The target is a coiled coil domain-containing protein from a Gammaproteobacteria bacterium.

Target sequence: MSNREKHEDTLQAQLDGWNTELENLKEKAKLAEINLQLEYYTLIDELKLELEQANRKLEVLKGSSDEKWEALKTDIKITWDSVEDLIKSITLP

Starting minibinder sequence: SMTMKERVLKIFRGRRERVRKRMRRIRAVVTEESVFLQMDLAALEEIDSELGNAIEEVENAEDKEALPIILETISKIRKIMKELIAAE

Predicted complex (target, then binder):
Amino acid sequence: MSNREKHEDTLQAQLDGWNTELENLKEKAKLAEINLQLEYYTLIDELKLELEQANRKLEVLKGSSDEKWEALKTDIKITWDSVEDLIKSITLP
Amino acid sequence: SMTMKERVLKIFRGRRERVRKRMRRIRAVVTEESVFLQMDLAALEEIDSELGNAIEEVENAEDKEALPIILETISKIRKIMKELIAAE
């Protein structure tokens, strides 16, 4: 497996794990008291949009030439870092 | 207990902070050749402006007016993000 394929597989695995976290948040929101539901639904909406952007960028990366692939890695790192930061802010103890 | 205004302001300010953090990350690395990052930055600047306007509107509103404001603002942000994703 090439280094490019290993990197793309890692990004895909992270994205799959984050989609699972989104489903967990939806379930938590259903169980939340009404006074907390606004906070959960706004975060769920934000996370949905961030994951949609991340998925689109990963599709572009997978279909790119080797030359464009190197340039897109920096772009995608920023998106991935932003999703990770949002997930951490939601799951703080 | 928190009022509706206080909850809405907390949400907007938290989201604005995250938007501004991402803008700083992009500005640190963006070049003339970073087409997708330039598009991301433009969309984030628009979202930051909408959040600033919304915060001011909630600050000047009665508590009962805060919920319509957040719903309208979420709709605007969603539209900006959908247009960005479609363009990329």
């Amino acid at each position: 497996m090439s280094n490019r394929e290993k990197h793309e597989d890692t990004l895909q695995a992270q994205l799959d794990g984050w989609n699972t976290e989104l489903e967990n948040l939806k379930e938590k929101a259903k169980l939340a008291e009404i006074n907390l539901q606004l906070e959960y639904y706004t975060l769920i909406d934000e996370l949905k949009l961030e994951l949609e952007q991340a998925n689109r960028k990963l599709e572009v990366l997978k279909g790119s030439s080797d030359e464009k692939w190197e340039a897109l890695k920096t772009d995608i790192k920023i998106t991935w870092d932003s999703v990770e930061d949002l997930i951490k802010s939601i799951t703080l103890p | 207990s928190m009022t509706m205004k206080e909850r809405v302001l907390k949400i907007f300010r938290g989201r604005r902070e995250r938007v501004r953090k991402r803008m700083r990350r992009i500005r640190a690395v963006v070049t003339e050749e970073s087409v997708f990052l330039q598009m991301d930055l433009a969309a984030l600047e628009e979202i930051d402006s909408e959040l600033g306007n919304a915060i001011e509107e909630v600050e000047n509103a009665e508590d009962k007016e805060a919920l319509p404001i957040i719903l309208e603002t979420i709709s605007k942000i969603r539209k900006i993000m959908k247009e960005l994703i479609a363009a990329e």

All structures and binding effects described here are computed estimates, and none has been tested experimentally.

The first variant changes the binder's Arg15 to Pro, Phe36 to Gln, Arg78 to Phe and Leu84 to Phe. Arg15 and Arg78 form salt bridges with the target's Glu46 and Asp45, respectively, while Phe36 rests against its Val60 and Leu72, and Leu84 grazes its Gln53. Once these mutations are introduced, the predicted interaction weakens sharply, and no reliable pose emerges. Losing the charge pairs while putting proline into the first helix is a plausible cause. The starting sequence remains the working design.

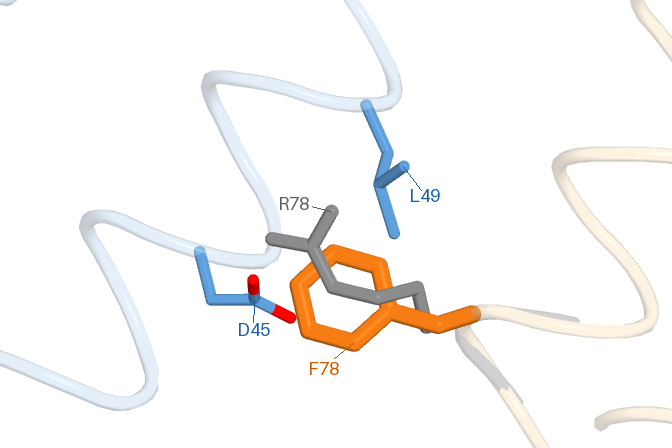
Arg78 to Phe, overlaid on the earlier pose near Asp45 and Leu49, with the old side chain gray, the new one orange and target residues blue. Here and below, any dashes link polar atoms that lie close in one sampled model; the text counts only contacts that most of the models share.

Next come Arg7 to Leu, Val8 to Ile, Ile74 to Pro and Met81 to Gly. On the target, Arg7 bonds to Glu39 and the Asn35 backbone, Val8 brushes Leu38, Ile74 meets Thr42, and Met81 covers Leu49. As far as predicted binding goes, the set is detrimental. Leu7 offers only nonpolar contact, and Pro74 and Gly81 hardly reach the target. Proline and glycine may also destabilize the third helix.

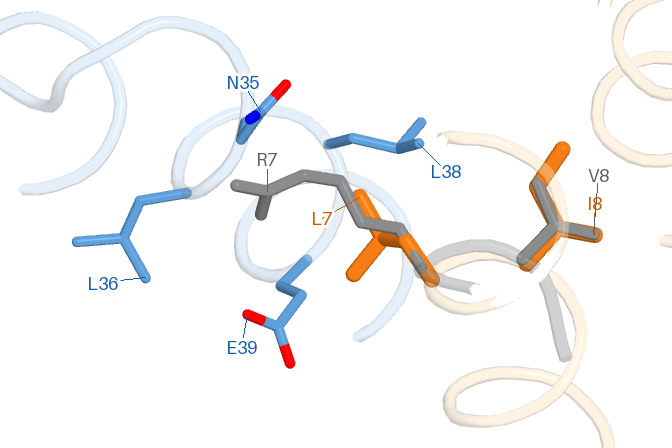
Arg7 to Leu and Val8 to Ile beside the target's Asn35, Leu38 and Glu39.

Another variant combines Phe36 to Gln, Leu71 to Gln, Glu83 to Ala and Glu88 to Gln. Phe36 lies against the target's Val60 and Leu72, Glu88 skims the stretch from Gln53 to Val60, and the other two make no lasting contact. Together, the mutations are predicted to favor complex formation, and this becomes the working design. Gln36 touches the target only lightly, but the binder's Lys21 and Arg25 now lean on the target's Asp85 and Asp81. Shedding negative charge may suit this acidic target, although no single mutation can be credited.

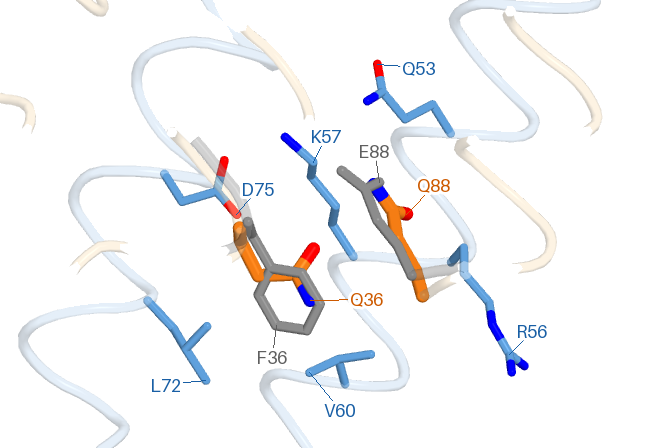
Glu88 to Gln and Phe36 to Gln with the target's Gln53, Arg56, Lys57, Val60, Leu72 and Asp75.

Arg22 to Ile is then paired with Leu84 to Ile. Arg22 forms a salt bridge with the target's Glu50 and hydrogen bonds with its Gln53 and Ser82, whereas Leu84 is marginal to the interface. With both in place, the modeled interaction becomes much weaker and cannot be positioned with confidence. Isoleucine is short and nonpolar, so it probably leaves the arginine's polar partners unsatisfied.

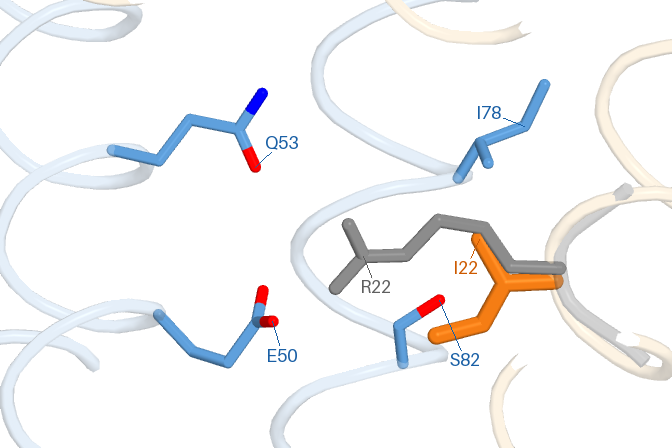
Arg22 to Ile, overlaid on the earlier pose near the target's Glu50, Gln53 and Ser82.

The following variant takes Arg22 to His and Gln88 to Ile, replacing that same polar network and a light touch at the binder's tip. For predicted binding, the pair is highly detrimental, leaving no dependable pose. Histidine can form hydrogen bonds, but it is shorter than arginine and mostly uncharged at neutral pH, so it may be unable to span the same partners.

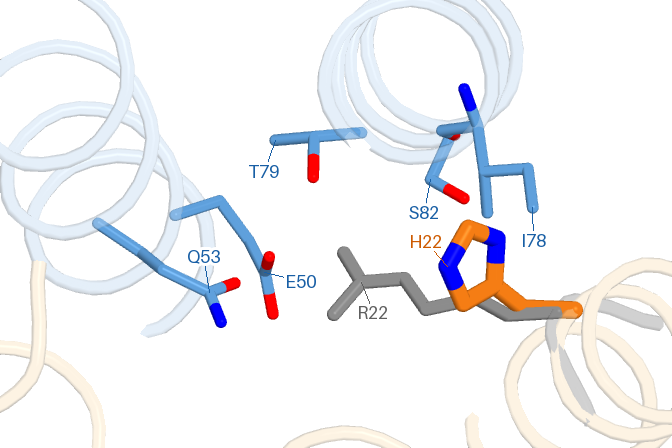
Arg22 to His, overlaid on the earlier pose near the target's Glu50, Gln53 and Ser82.

Ile11 to Asn, Arg25 to Leu, Leu67 to Phe and Ile70 to Met come next. Ile11 nestles among the target's Leu38, Glu39 and Thr42, Arg25 pairs with its Asp85, and Leu67 and Ile70 brush its Leu38. The combination is expected to disfavor complex formation. Asn11 hydrogen bonds to Thr42, Leu25 keeps only the contact with Ile78, and Phe67 and Met70 settle against Leu38. These additions apparently cannot repay the lost salt bridge and isoleucine packing.

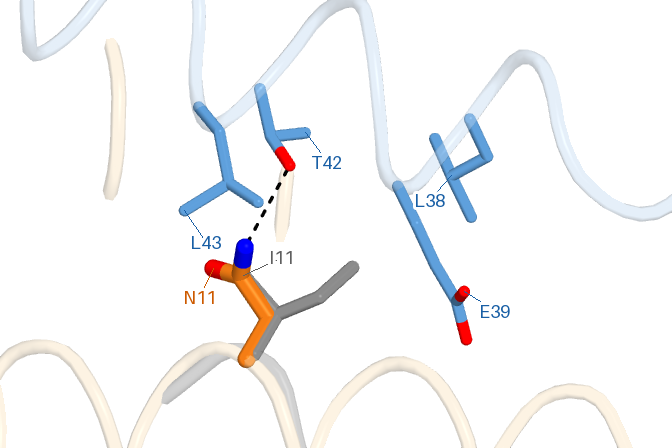
Ile11 to Asn among the target's Leu38, Glu39, Thr42 and Leu43.

The next variant carries Gln36 to Asn and Ile74 to Leu. Gln36 lightly touches the target's Leu72 and Asp75, and Ile74 sits against its Thr42. Once these are introduced, the computed interaction strengthens, and the variant becomes the working design. Neither new residue makes close contact, but the binder's Arg7 gains contact with the target's Leu38, and Gln88 hydrogen bonds to the target's Gln53. The benefit may be indirect, perhaps because leucine suits a helix better than isoleucine does.

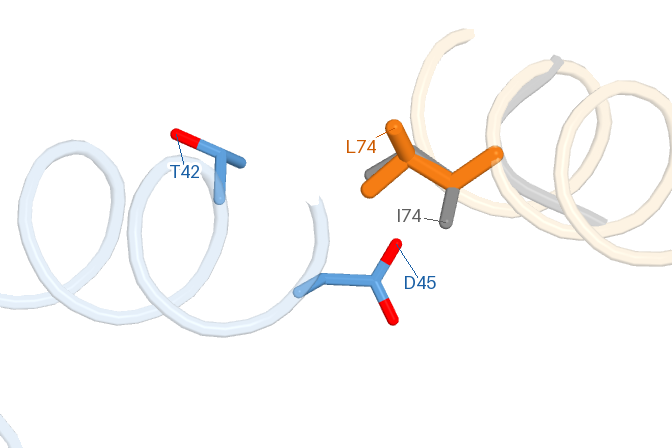
Ile74 to Leu opposite the target's Thr42 and Asp45.

Arg22 to Lys now joins Leu67 to Ala, Met81 to Tyr and Gln88 to Leu. In this working design, Arg22 hydrogen bonds to the target's Gln53 and Thr79, close to the like-charged Lys57. Leu67 skims the target's Leu38, Met81 lies over its Leu49 and Gln53, and Gln88 bonds to its Gln53 and Arg56. In terms of predicted binding, the changes are detrimental. Lys22 and Tyr81 both engage the target's Glu50, but the binder's Lys82 loses its salt bridge to Glu52, and Leu88 cannot hydrogen bond to Gln53. The pose survives, which suggests that lysine can partly substitute at position 22.

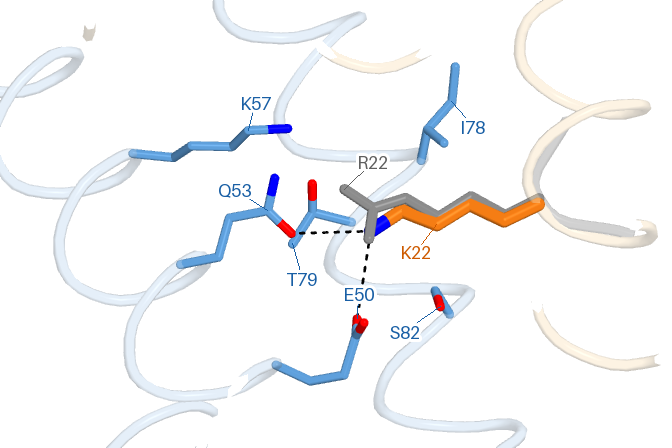
Arg22 to Lys among the target's Glu50, Gln53, Lys57, Thr79 and Ser82.

The next mutations are Arg15 to Phe, Arg22 to His, Asp63 to Pro and Met81 to Lys. Arg15 pairs with the target's Glu46, Arg22 bonds to its Gln53 and Thr79, Met81 covers its Leu49, and Asp63 has no stable partner. According to the prediction, they strongly disfavor complex formation, and the placement becomes uncertain. Removing both arginines while putting a charge against a leucine could explain this.

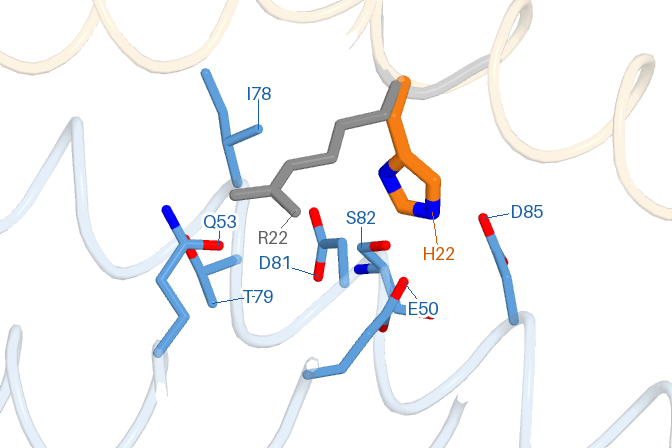
Arg22 to His, overlaid on the earlier pose near the target's Gln53, Thr79 and Ser82.

Along the first helix, a variant changes Arg7 to Leu, Val8 to Leu, Arg25 to Ser and Val29 to Leu. The arginines form salt bridges with the target's Glu39 and Asp85, and the valines graze its Leu38 and Ile78. After these substitutions, the predicted interaction weakens greatly. Leu8 and Leu29 make fuller contact than the valines did, but both salt bridges disappear, along with the bond to the target's Asn35 backbone. Extra nonpolar contact seems a poor exchange for charge pairing here.

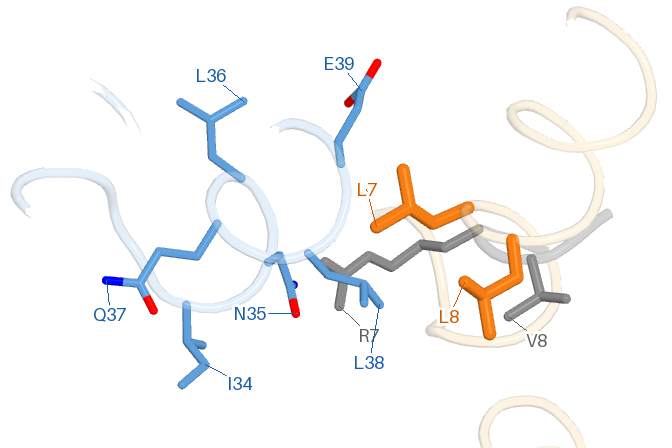
Arg7 to Leu and Val8 to Leu near the target's Asn35, Leu38 and Glu39.

Arg15 to Glu is tested with Ile26 to Val. Arg15 pairs with the target's Glu46, and Ile26 rests on its Ile78. Where predicted binding is concerned, this is very detrimental, and no trustworthy pose results. The charge reversal would set glutamate against glutamate, probably replacing attraction with repulsion, while the smaller valine may loosen the nonpolar contact.

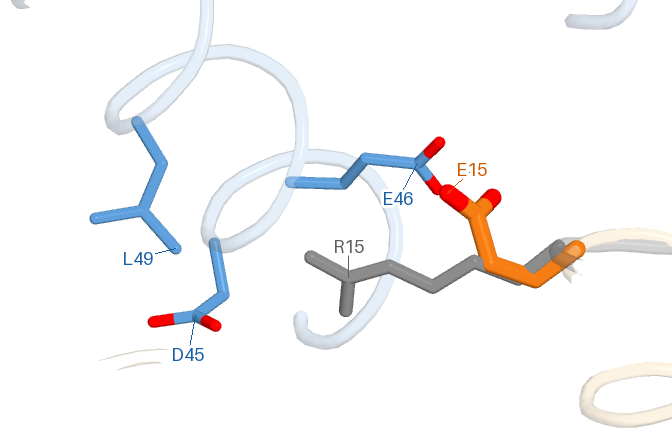
Arg15 to Glu, overlaid on the earlier pose near the target's Asp45, Glu46 and Leu49.

Then come Arg7 to Phe, Arg22 to Phe, Arg25 to Met and Leu84 to Tyr. The arginines engage the target's Glu39, Gln53 and Asp85, respectively, and Leu84 just reaches its Gln53. The set likely disfavors complex formation by a wide margin, with modeling unable to settle on a pose. Phenylalanine and methionine supply bulk without charge, which presumably strips polar anchors from much of the first helix.

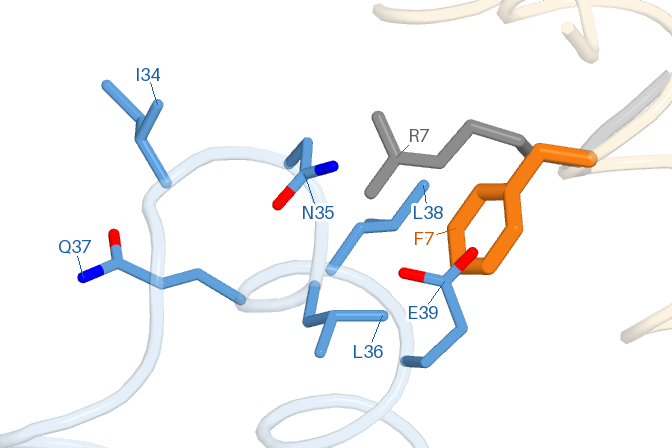
Arg7 to Phe, overlaid on the earlier pose near the target's Asn35, Leu38 and Glu39.

A further variant has Arg7 to Lys, Lys21 to Trp, Leu84 to Met and Gln88 to Tyr. Arg7 and Lys21 pair with the target's Glu39 and Asp85, Leu84 brushes its Gln53, and Gln88 hydrogen bonds there. Once they are introduced, the modeled interaction weakens. Met84 and Tyr88 add packing around Gln53, and Lys7 still bonds to the target's Asn35 backbone but misses Glu39. Trp21 leans on the target's Asp81, and the binder's Arg25 switches its salt bridge to that residue too. Leaving Glu39 and Asp85 without these partners may outweigh the added packing.

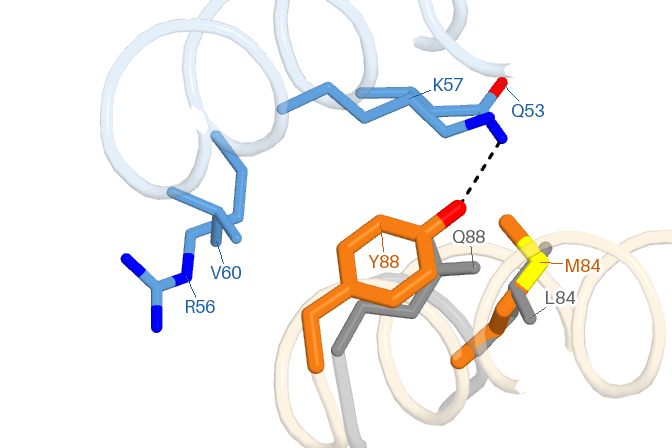
Gln88 to Tyr and Leu84 to Met facing the target's Gln53, Arg56, Lys57 and Val60.

In the second helix, Asn36 to Lys accompanies Leu37 to Val. Asn36 skirts the target's Leu72 and Asp75, and Leu37 presses against that aspartate. As far as binding goes, the pair is predicted to be severely detrimental, with no convincing pose. Valine's shorter reach and lower helix preference may contribute, but these modest contacts do not readily explain so large a drop.

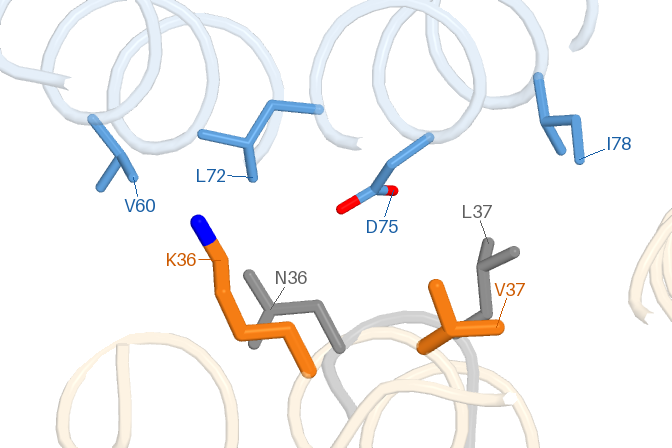
Leu37 to Val and Asn36 to Lys, overlaid on the earlier pose near the target's Leu72, Asp75 and Ile78.

The next variant brings Arg25 to Tyr, Leu37 to Lys, Leu67 to Gln and Arg78 to Met. The arginines pair with the target's Asp85 and Asp45, while Leu37 contacts its Asp75 and Leu67 grazes its Leu38. These mutations are expected to disfavor complex formation heavily, and the binder's position is left in doubt. Neither tyrosine nor methionine can form a salt bridge, so anchors on separate helices are probably lost together.

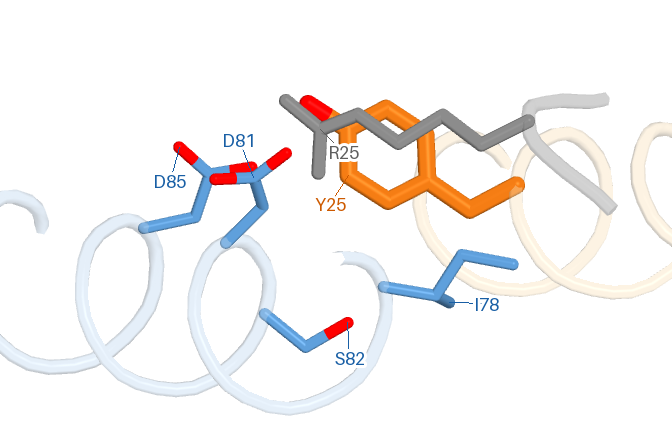
Arg25 to Tyr near the target's Ile78, Asp81, Ser82 and Asp85.

Met4 to Phe, Arg22 to His, Asn36 to His and Gln88 to Trp follow. Met4 and Asn36 lightly touch the target's Leu38 and Leu72, respectively, and Arg22 and Gln88 both hydrogen bond to its Gln53. With these changes, the computed interaction weakens drastically and yields no credible pose. Histidine at position 22 has now given this result alongside different mutations each time, making it the leading suspect.

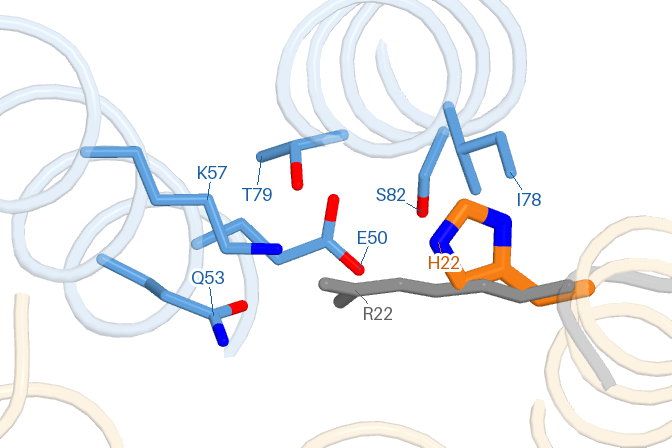
Arg22 to His, overlaid on the earlier pose near the target's Gln53, Lys57, Thr79 and Ser82.

Another set comprises Arg25 to Gly, Leu37 to Met, Asp40 to Glu and Arg78 to Ile. Besides the arginine salt bridges to the target's Asp85 and Asp45 and the leucine's contact with its Asp75, this involves Asp40, which bonds to the target's Gln53 and Lys57. For predicted binding, the set is strongly detrimental, and the pose is unresolved. The lost arginines and a flexible glycine within a helix could suffice, so little can be concluded about the gentler substitutions.

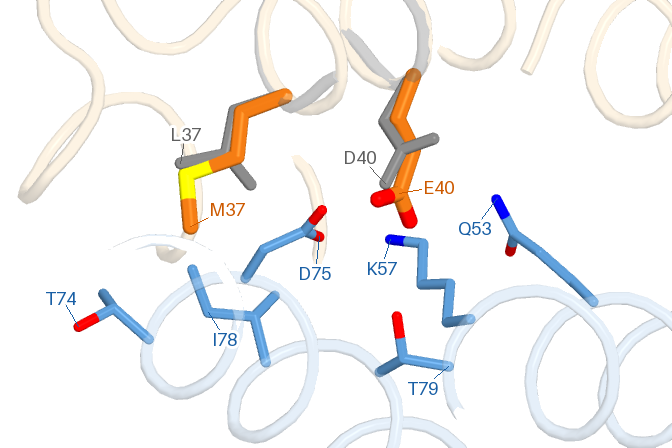
Asp40 to Glu and Leu37 to Met, overlaid on the earlier pose near the target's Gln53, Lys57 and Asp75.

Arg15 to Gln is combined with Leu84 to Val, affecting the salt bridge to the target's Glu46 and a faint contact with its Gln53. The pair is predicted to disfavor complex formation greatly, again without a reliable pose. Glutamine is polar but neutral, so Glu46 may need a positive partner here. A contribution from Val84 cannot be excluded.

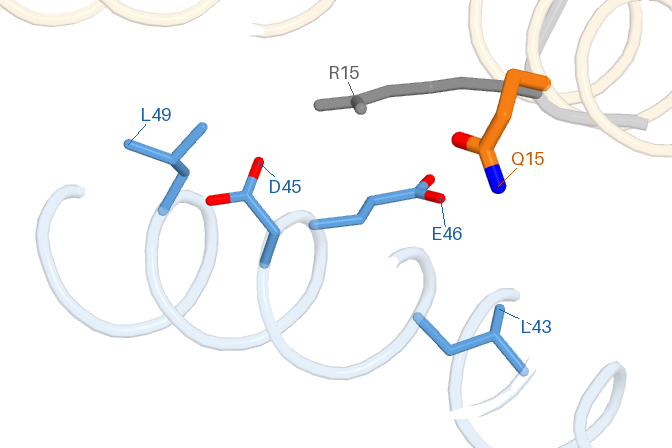
Arg15 to Gln, overlaid on the earlier pose near the target's Asp45, Glu46 and Leu49.

The best design overall is the working design, which carries Phe36 to Asn, Leu71 to Gln, Ile74 to Leu, Glu83 to Ala and Glu88 to Gln. It is predicted to bind far better than the starting sequence, with a confidently modeled interface.

Final sequence: SMTMKERVLKIFRGRRERVRKRMRRIRAVVTEESVNLQMDLAALEEIDSELGNAIEEVENAEDKEALPIIQETLSKIRKIMKALIAAQ

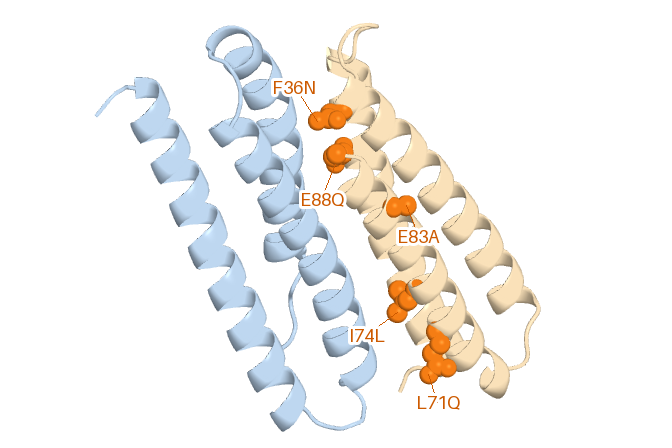
The final complex, with the target pale blue, the binder pale orange and the side chains that differ from the start as orange spheres.

Against this target, the predictions favor long, positive side chains facing its acidic residues. The binder's Arg7 pairs with Glu39, Arg15 and Arg18 with Glu46, Lys21 and Arg25 with Asp85, Arg78 with Asp45, and Lys82 with Glu52. The target's Gln53 takes hydrogen bonds from the binder's Arg22, Asp40 and Gln88, with Asp40 also balancing the target's Lys57. Nonpolar support comes from the binder's Ile11, Ile26, Leu37, Met81 and Ile85, notably against the target's Leu38, Ile78 and Leu49.

The predicted gains come with changes around this network, including a small polar residue at position 36, leucine at 74 and neutral residues at 83 and 88. Because mutations were always made in groups, their individual roles remain inferences. The predictions argue against replacing the interface arginines, especially Arg15 and Arg22, trading salt bridges for hydrophobic bulk, disturbing Leu37, or placing proline or glycine within the helices.